Researcher: The surface this nanobody covers is mostly beta strand, on the phosphocarrier protein HPr from a Clostridia bacterium.

The target sequence is MIIRQLKIVNEAGLHARPAAMFVNLASKFKSSILVEKGDDVYNAKSLISILSSKIVKGDIINLIIEGEDEELAEKALTSLIENML

The starting nanobody is QVQLQESGGGLVQAGGSLRLSCAASRSRSVLLRVNWYRQPPGMQRELVATISLSGRTNYADSVKGRFTISRDRARNTVYLQMNSLKPEDTGVYYCNARIVGFGGQESEDYWGQGTQVTVSS

A model of the two together, with the target as the first chain:
Amino acid sequence: MIIRQLKIVNEAGLHARPAAMFVNLASKFKSSILVEKGDDVYNAKSLISILSSKIVKGDIINLIIEGEDEELAEKALTSLIENML
Amino acid sequence: QVQLQESGGGLVQAGGSLRLSCAASRSRSVLLRVNWYRQPPGMQRELVATISLSGRTNYADSVKGRFTISRDRARNTVYLQMNSLKPEDTGVYYCNARIVGFGGQESEDYWGQGTQVTVSS
């Protein structure tokens, strides 16, 4: 199990196109992937869930990843958030 | 089903120390926000300390500088280190946490059964 804290620094946050990119990438992994913001969790593999999170620039989130490919998933999602969002 | 388990309570002399632990009973679950509450004899339950998943902490004024809440993410456990204990710290201490299980389950709030802390003068 991996818990990775990230600060959202990109202007768009996880809205529309960035959300779809994030969800599509997360869906390629077998691991369970949750996004925690505040006291709430969201399914990283559900576009509706991620859009409902209203994650914006400046937010602190945690990726909660558990599964056989958890290390690969963490690296891929962290890279996406840091380099494309 | 998930239950919170407190441990580390007991009888201690004033000025002494105790370390309380809070853990989820089920493996493959994550403690998100965790609170420690206490209920002194004959009084209402009061918030003592809070820790977020990110590690942000807050304390009641009555315990600042004496109590420390911390988290061991590897063990999925939250601790309350209680130093310089006073008779006024006597009460039942409760862990309250938001917990998520793996497998796509929603997060829910849970309460522990409580652990007695008695500080004698």

How do they meet?

Modeller: Nothing here comes from an assay; the structures and all effects on binding are a model's predictions. Numbering is sequential along each chain, rather than by an antibody scheme. The target offers nonpolar side chains bordered by acidic and polar ones. In the binder's CDR1, Arg28 forms a salt bridge with target Glu66, Val30 rests on Met1, and Arg33 pairs with Asp39. In CDR2, Leu53 lies against target Glu36, Asn62 and Ile64, while Ser54 hydrogen-bonds to Gln5 and Asn62. In CDR3, Arg98 bonds to the backbone of target Asp39 and pairs with Asp40, Val100 meets Leu34, and Phe102 covers Met1, Ser32, Ile64 and Glu66.

Researcher: What does G101S+Q105H+S107N do in the binder's CDR3?

Modeller: It is predicted to strengthen binding greatly, and becomes the working design. Ser107 only grazed target Asp39 and Val41, whereas the longer Asn107 settles against Val41. Positions 101 and 105 have no lasting contact before or after. Binder Val30 also gains target Ile64, and Phe102 gains Leu34. The loop may sit more snugly, though no single mutation can take the credit.

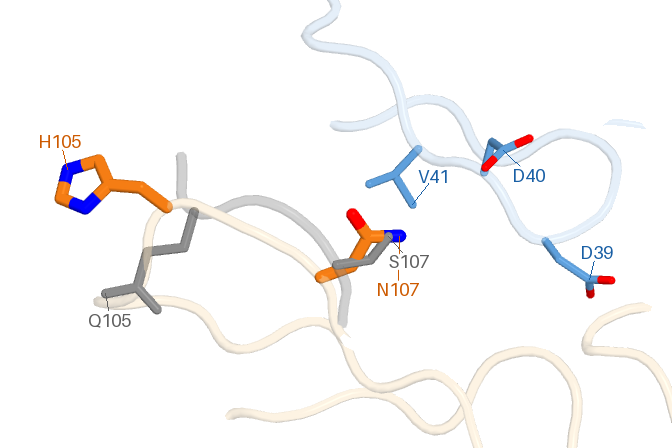
S107N and Q105H near target Asp39, Asp40 and Val41, with old side chains gray, new ones orange and target residues blue. In every panel, a dashed line is a polar contact in that particular model; the text goes by what most predictions agree on, which may be fewer bonds.

Researcher: And S54L+V100A+F102L?

Modeller: The calculation disfavors this mutant, so the working design stands. Leu54 lies against target Ile3, Gln5 and Asn62 but cannot make serine's hydrogen bonds. Ala100 rests on Val41, which valine only brushed. Leu102 keeps Glu66 and makes a backbone hydrogen bond to Ser32, but gives up Met1, Leu34 and Ile64. Binder Val30 loses Ile64 too. Gains by Arg28 and Leu53 apparently do not cover the losses.

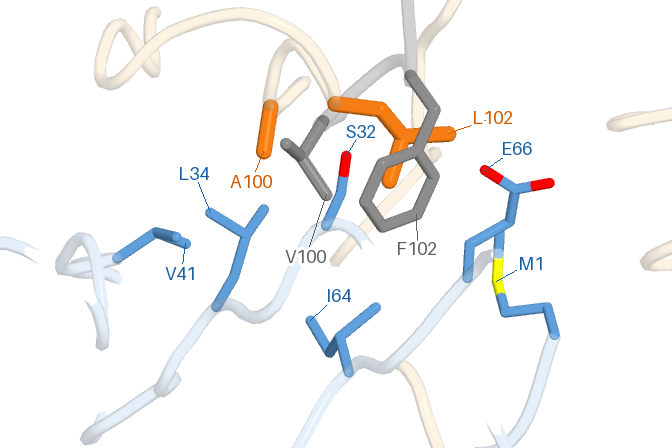
F102L and V100A with target Met1, Ser32, Leu34, Val41, Ile64 and Glu66.

Researcher: What about S29T+L31F+N107A?

Modeller: These mutations are predicted to stabilize the complex and are carried forward. In CDR1, Thr29 loses serine's faint touch on target Met1, and position 31 stays out of contact. Ala107 only skims Asp39 and Val41, so asparagine's packing seems dispensable. Binder Leu53 gains target Ile64, while Phe102 loses Ser32, Leu34 and Ile64. These contacts do not explain the improvement.

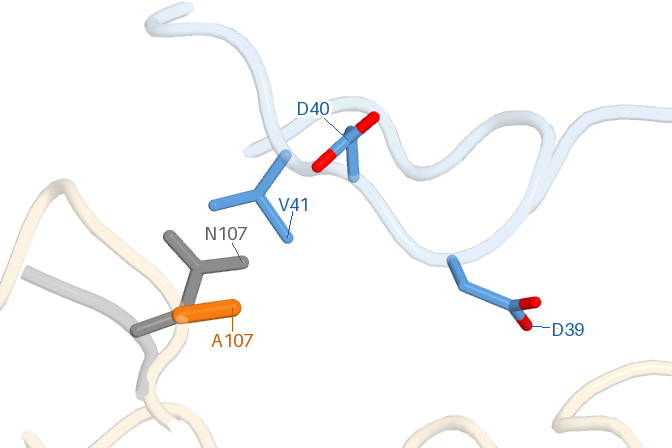
N107A beside target Asp39, Asp40 and Val41.

Researcher: How does V30I+R33Y+R98G fare?

Modeller: It is strongly disfavored by the calculation, and no reliable binding mode emerges. Binder Val30 sat on target Met1 and Ile64, while the arginines paired with Asp39 and Asp40. Isoleucine adds little bulk, but neither tyrosine nor glycine is charged, so losing the salt bridges is the likelier cause.

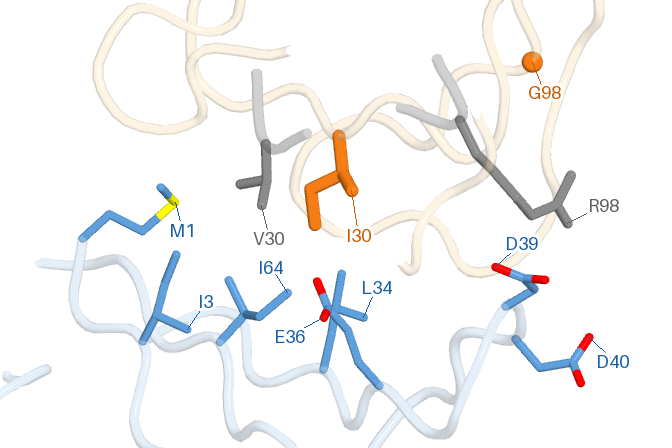
V30I and R98G with target Met1, Ile3, Leu34, Glu36, Asp39, Asp40 and Ile64.

Researcher: And R33G+S54M+R98S?

Modeller: Binding is predicted to weaken sharply, with no dependable placement of the nanobody. Again both arginines facing the target's aspartates are gone, this time for small neutral residues. Methionine also lacks the hydroxyl that Ser54 offered to target Gln5 and Asn62, so both polar sites probably suffer.

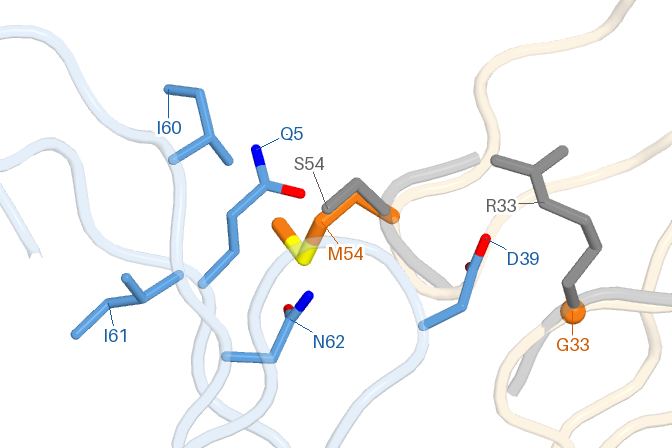
S54M and R33G, overlaid on the working design's pose, with target Gln5, Asp39, Ile60, Ile61 and Asn62.

Researcher: What happens with R33K+R98Y+F102V?

Modeller: The complex is predicted to be heavily destabilized, and its geometry is uncertain. Lysine keeps the charge facing target Asp39 but lacks arginine's broad hydrogen-bonding group. Tyrosine cannot form a salt bridge with Asp40, and valine has less reach than the phenylalanine that lay on Glu66. Any of these could contribute.

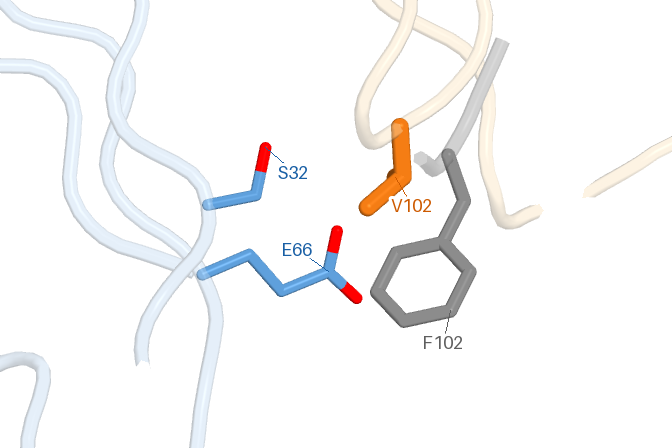
F102V, overlaid on the working design's pose, with target Ser32 and Glu66.

Researcher: What does V30L+F102R+A107M give?

Modeller: The calculation disfavors it by a wide margin and finds no convincing arrangement. Arg102 might in principle pair with target Glu66, but it also brings charge near a nonpolar patch. Leucine changes the shape that fitted Met1 and Ile64, and methionine adds bulk near Asp39 and Val41. The cause is unresolved, but retaining binder Arg33 and Arg98 is evidently not enough.

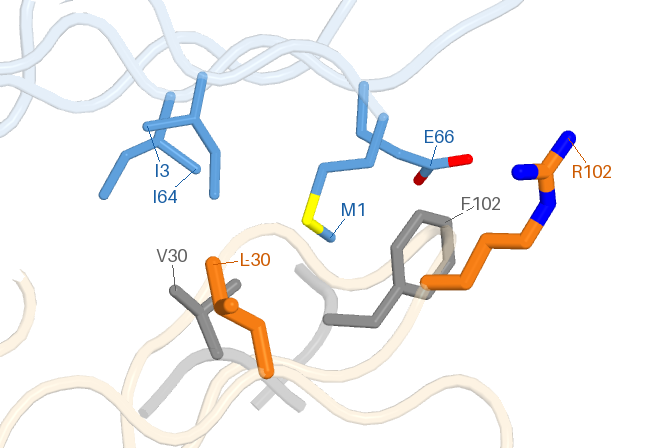
V30L and F102R with target Met1, Ile3, Ile64 and Glu66.

Researcher: And S54D+R56S+E106I?

Modeller: This mutant is predicted to weaken binding substantially. Asp54 only grazes target Gln5, and serine's hydrogen bonds to Gln5 and Asn62 disappear. Position 56 stays out of contact and position 106 still just brushes Val41, while binder Phe102 regains Leu34 and Ile64. The lost bonds are the most visible explanation, and a new negative charge may also suit this acidic face poorly.

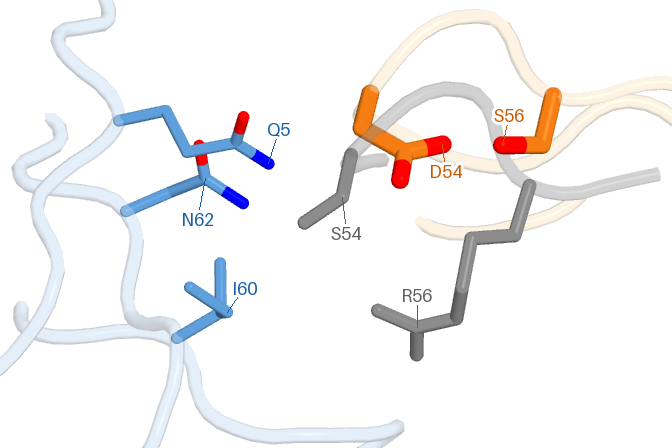
S54D and R56S near target Gln5, Ile60 and Asn62.

Researcher: How about R33N+L53A+S54L?

Modeller: A large destabilization is predicted, without a trustworthy pose. Binder Leu53 spanned target Ile3, Glu36, Asn62 and Ile64, which alanine is probably too small to do. Asn33 has no charge for Asp39, and Leu54 has no hydroxyl for Gln5 and Asn62.

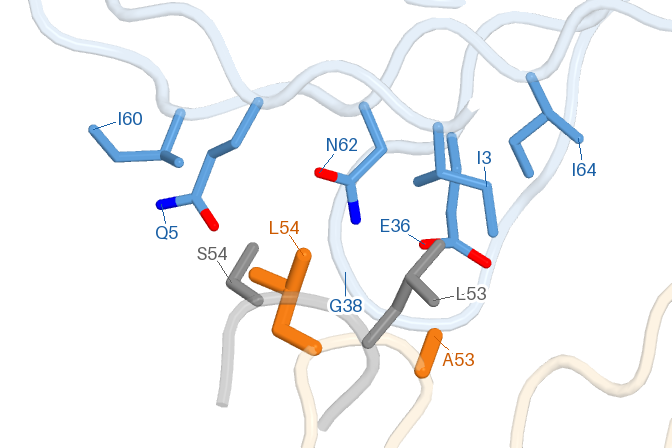
L53A and S54L with target Ile3, Gln5, Glu36, Gly38, Ile60, Asn62 and Ile64.

Researcher: And L53E+S54Q+E106Y?

Modeller: It too is heavily disfavored by the calculation, which cannot place it with confidence. Glu53 would put a negative charge against the target's isoleucines and beside Glu36. Glutamine can hydrogen-bond, but may be too long for serine's spot. Position 106 only skimmed target Val41, so I suspect the CDR2 mutations more.

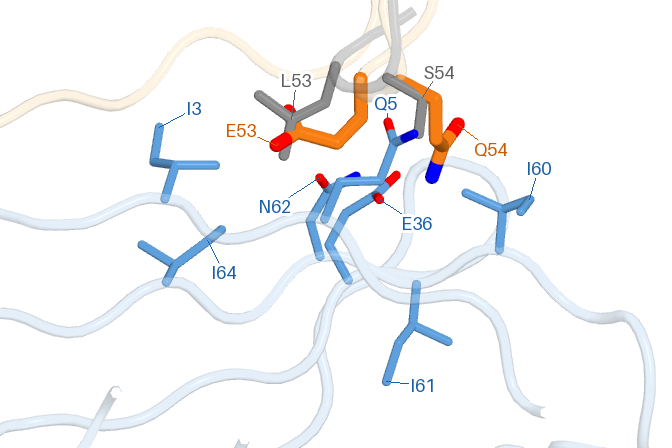
L53E and S54Q, overlaid on the working design's pose, with target Ile3, Gln5, Glu36, Ile60, Ile61, Asn62 and Ile64.

Researcher: What is the effect of L32F+S54A+F102Q?

Modeller: Predicted binding is much weaker, and the docking is unresolved. Binder Leu32 rested on target Val41, where a rigid ring may fit badly. Alanine keeps position 54 small but removes the hydroxyl serving Gln5 and Asn62. Glutamine makes the side chain on Glu66 polar. Their effects cannot be separated.

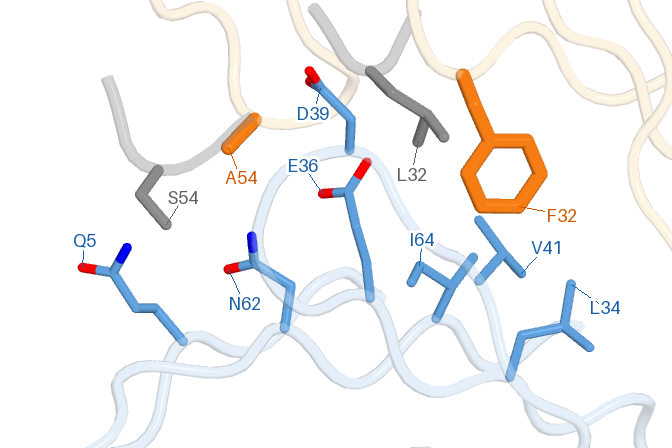
L32F and S54A with target Gln5, Leu34, Glu36, Asp39, Val41, Asn62 and Ile64.

Researcher: And R28K+L53F+S54R?

Modeller: This combination is predicted to destabilize the complex severely, leaving no credible pose. Binder Arg28 makes only glancing contact with target Glu66 in the working design, and lysine preserves its charge. More plausibly, phenylalanine and arginine crowd the strands around Ile3, Gln5 and Asn62, where leucine and serine fitted.

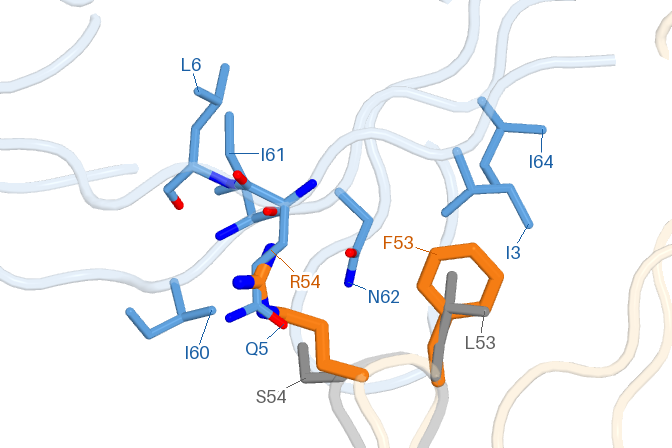
L53F and S54R, overlaid on the working design's pose, with target Ile3, Gln5, Leu6, Ile60, Ile61, Asn62 and Ile64.

Researcher: What about R56T+F102L+G104T?

Modeller: The calculation favors it, making it the working design. Position 56 remains out of contact, Leu102 lies on target Glu66 as phenylalanine did, and Thr104 loses glycine's light touch on Leu34. Meanwhile binder His105 now hydrogen-bonds to target Ser32 and rests on Leu34, which may account for the gain. F102L appeared earlier in a disfavored mutant, so either its partners caused that result or its effect depends on context.

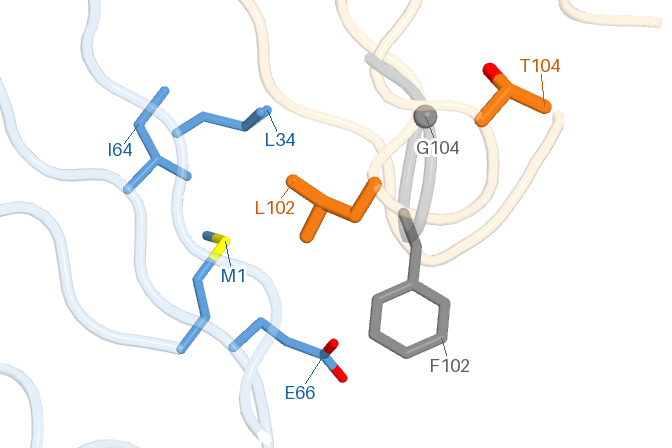
F102L and G104T with target Met1, Leu34, Ile64 and Glu66.

Researcher: How does R28Y+L32Y+V100S do?

Modeller: It is predicted to weaken binding drastically, and no well-defined complex appears. Binder Arg28 pairs with target Glu66 in the working design, which tyrosine cannot do by charge. Leu32 and Val100 both rested on target Val41, and Val100 also on Leu34. A bulky phenol and a small hydroxyl probably cover that greasy patch poorly.

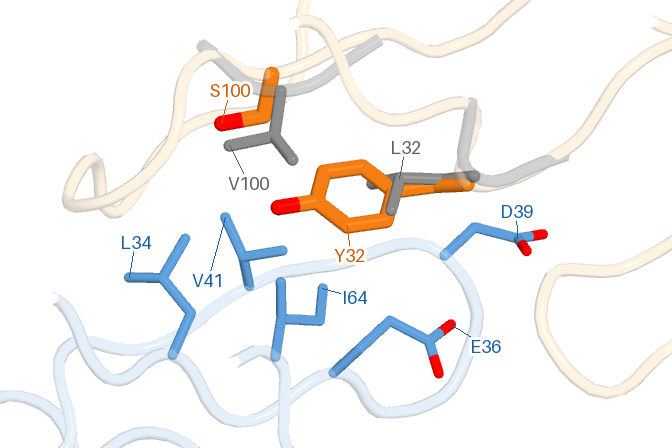
L32Y and V100S, overlaid on the working design's pose, with target Leu34, Glu36, Asp39, Val41 and Ile64.

Researcher: And L32Y+R33H+S54T?

Modeller: The calculation strongly disfavors this mutant and leaves its position in doubt. Tyrosine again replaces the leucine on target Val41. Histidine is shorter than arginine and mostly neutral, so it is an unlikely salt-bridge partner for Asp39. Threonine retains a hydroxyl for Gln5 and Asn62, but cannot be judged in this company.

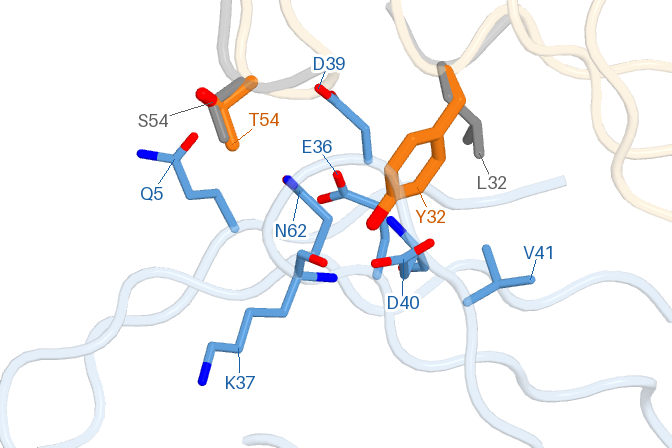
L32Y and S54T, overlaid on the working design's pose, with target Gln5, Glu36, Lys37, Asp39, Asp40, Val41 and Asn62.

Researcher: What does R33N+R98K+L102I do?

Modeller: A major loss of stability is predicted for the complex, and the nanobody shifts. Neither Asn33 nor Lys98 holds the target's aspartates, although lysine is positive. Ile102 rests on target Leu34 instead of Glu66. Binder Ser52 and Leu53 reach Asp39, and Arg28 lies against Glu66, but Val30 loses Met1 and Ile64, and Leu53 loses Asn62. The arginines may therefore help set the binder's orientation.

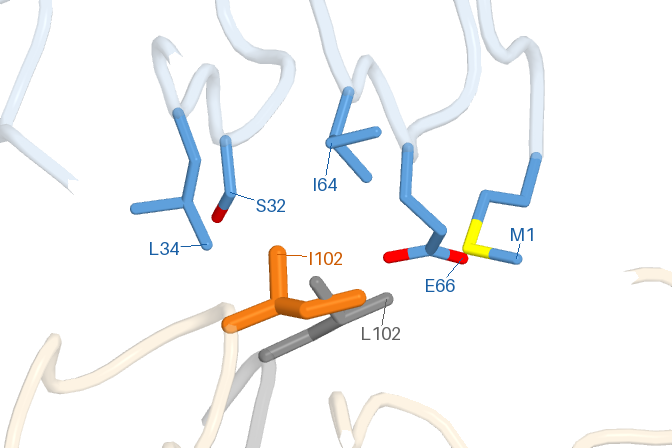
L102I with target Met1, Ser32, Leu34, Ile64 and Glu66.

Researcher: And R33F+L53W+L102F?

Modeller: Binding is predicted to become far weaker, with no secure pose. Phe33 cannot pair with target Asp39, and tryptophan may be too large for leucine's place over Ile3, Glu36, Asn62 and Ile64. Phenylalanine at 102 served in earlier working designs, making it the least likely culprit.

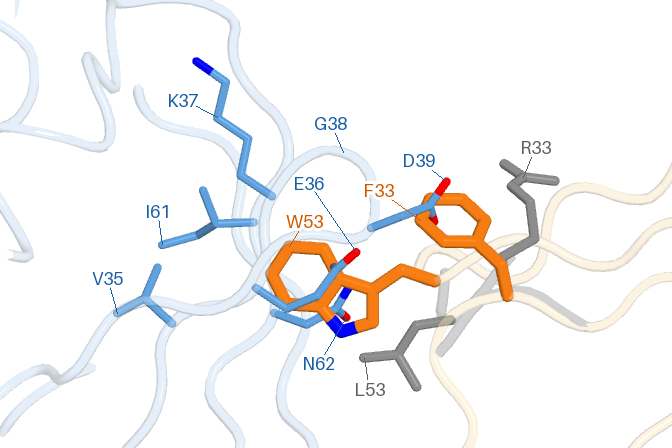
L53W and R33F, overlaid on the working design's pose, with target Val35, Glu36, Lys37, Gly38, Asp39, Ile61 and Asn62.

Researcher: Which design comes out best overall?

Modeller: The one carrying S29T+L31F+R56T+G101S+F102L+G104T+Q105H+S107A. It is strongly favored over the start by the calculation, with a confidently modelled interface.

Its sequence is QVQLQESGGGLVQAGGSLRLSCAASRSRTVFLRVNWYRQPPGMQRELVATISLSGTTNYADSVKGRFTISRDRARNTVYLQMNSLKPEDTGVYYCNARIVSLGTHEAEDYWGQGTQVTVSS

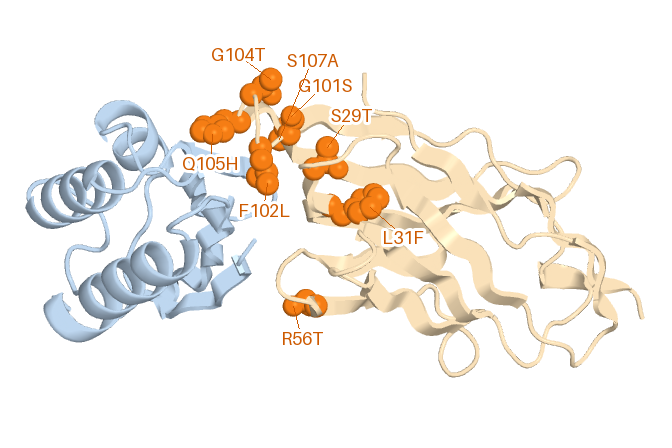
The whole final complex, with the target pale blue, the binder pale orange and side chains that differ from the start as orange spheres.

Researcher: So what does this target want from a binder?

Modeller: The predictions favor arginines at binder positions 33 and 98 for target Asp39 and Asp40, with Arg28 facing Glu66. They favor moderately sized aliphatic side chains over the strands: Val30 on Met1 and Ile64, Leu32 on Val41, Val100 on Leu34 and Val41, and Leu53 across Ile3, Glu36, Asn62 and Ile64. Position 54 does best as serine, bonding to Gln5 and Asn62. Position 102 accommodates leucine or phenylalanine against Glu66, and His105 can engage Ser32 and Leu34.

The calculation disfavors mutants that replace Arg33 or Arg98, put rings at 32 or 53, or change Ser54. Because the mutations came in groups, these preferences are inferences. The predicted gains came mostly with changes at the edges of the interface, leaving the salt bridges and the CDR2 contact residues in place.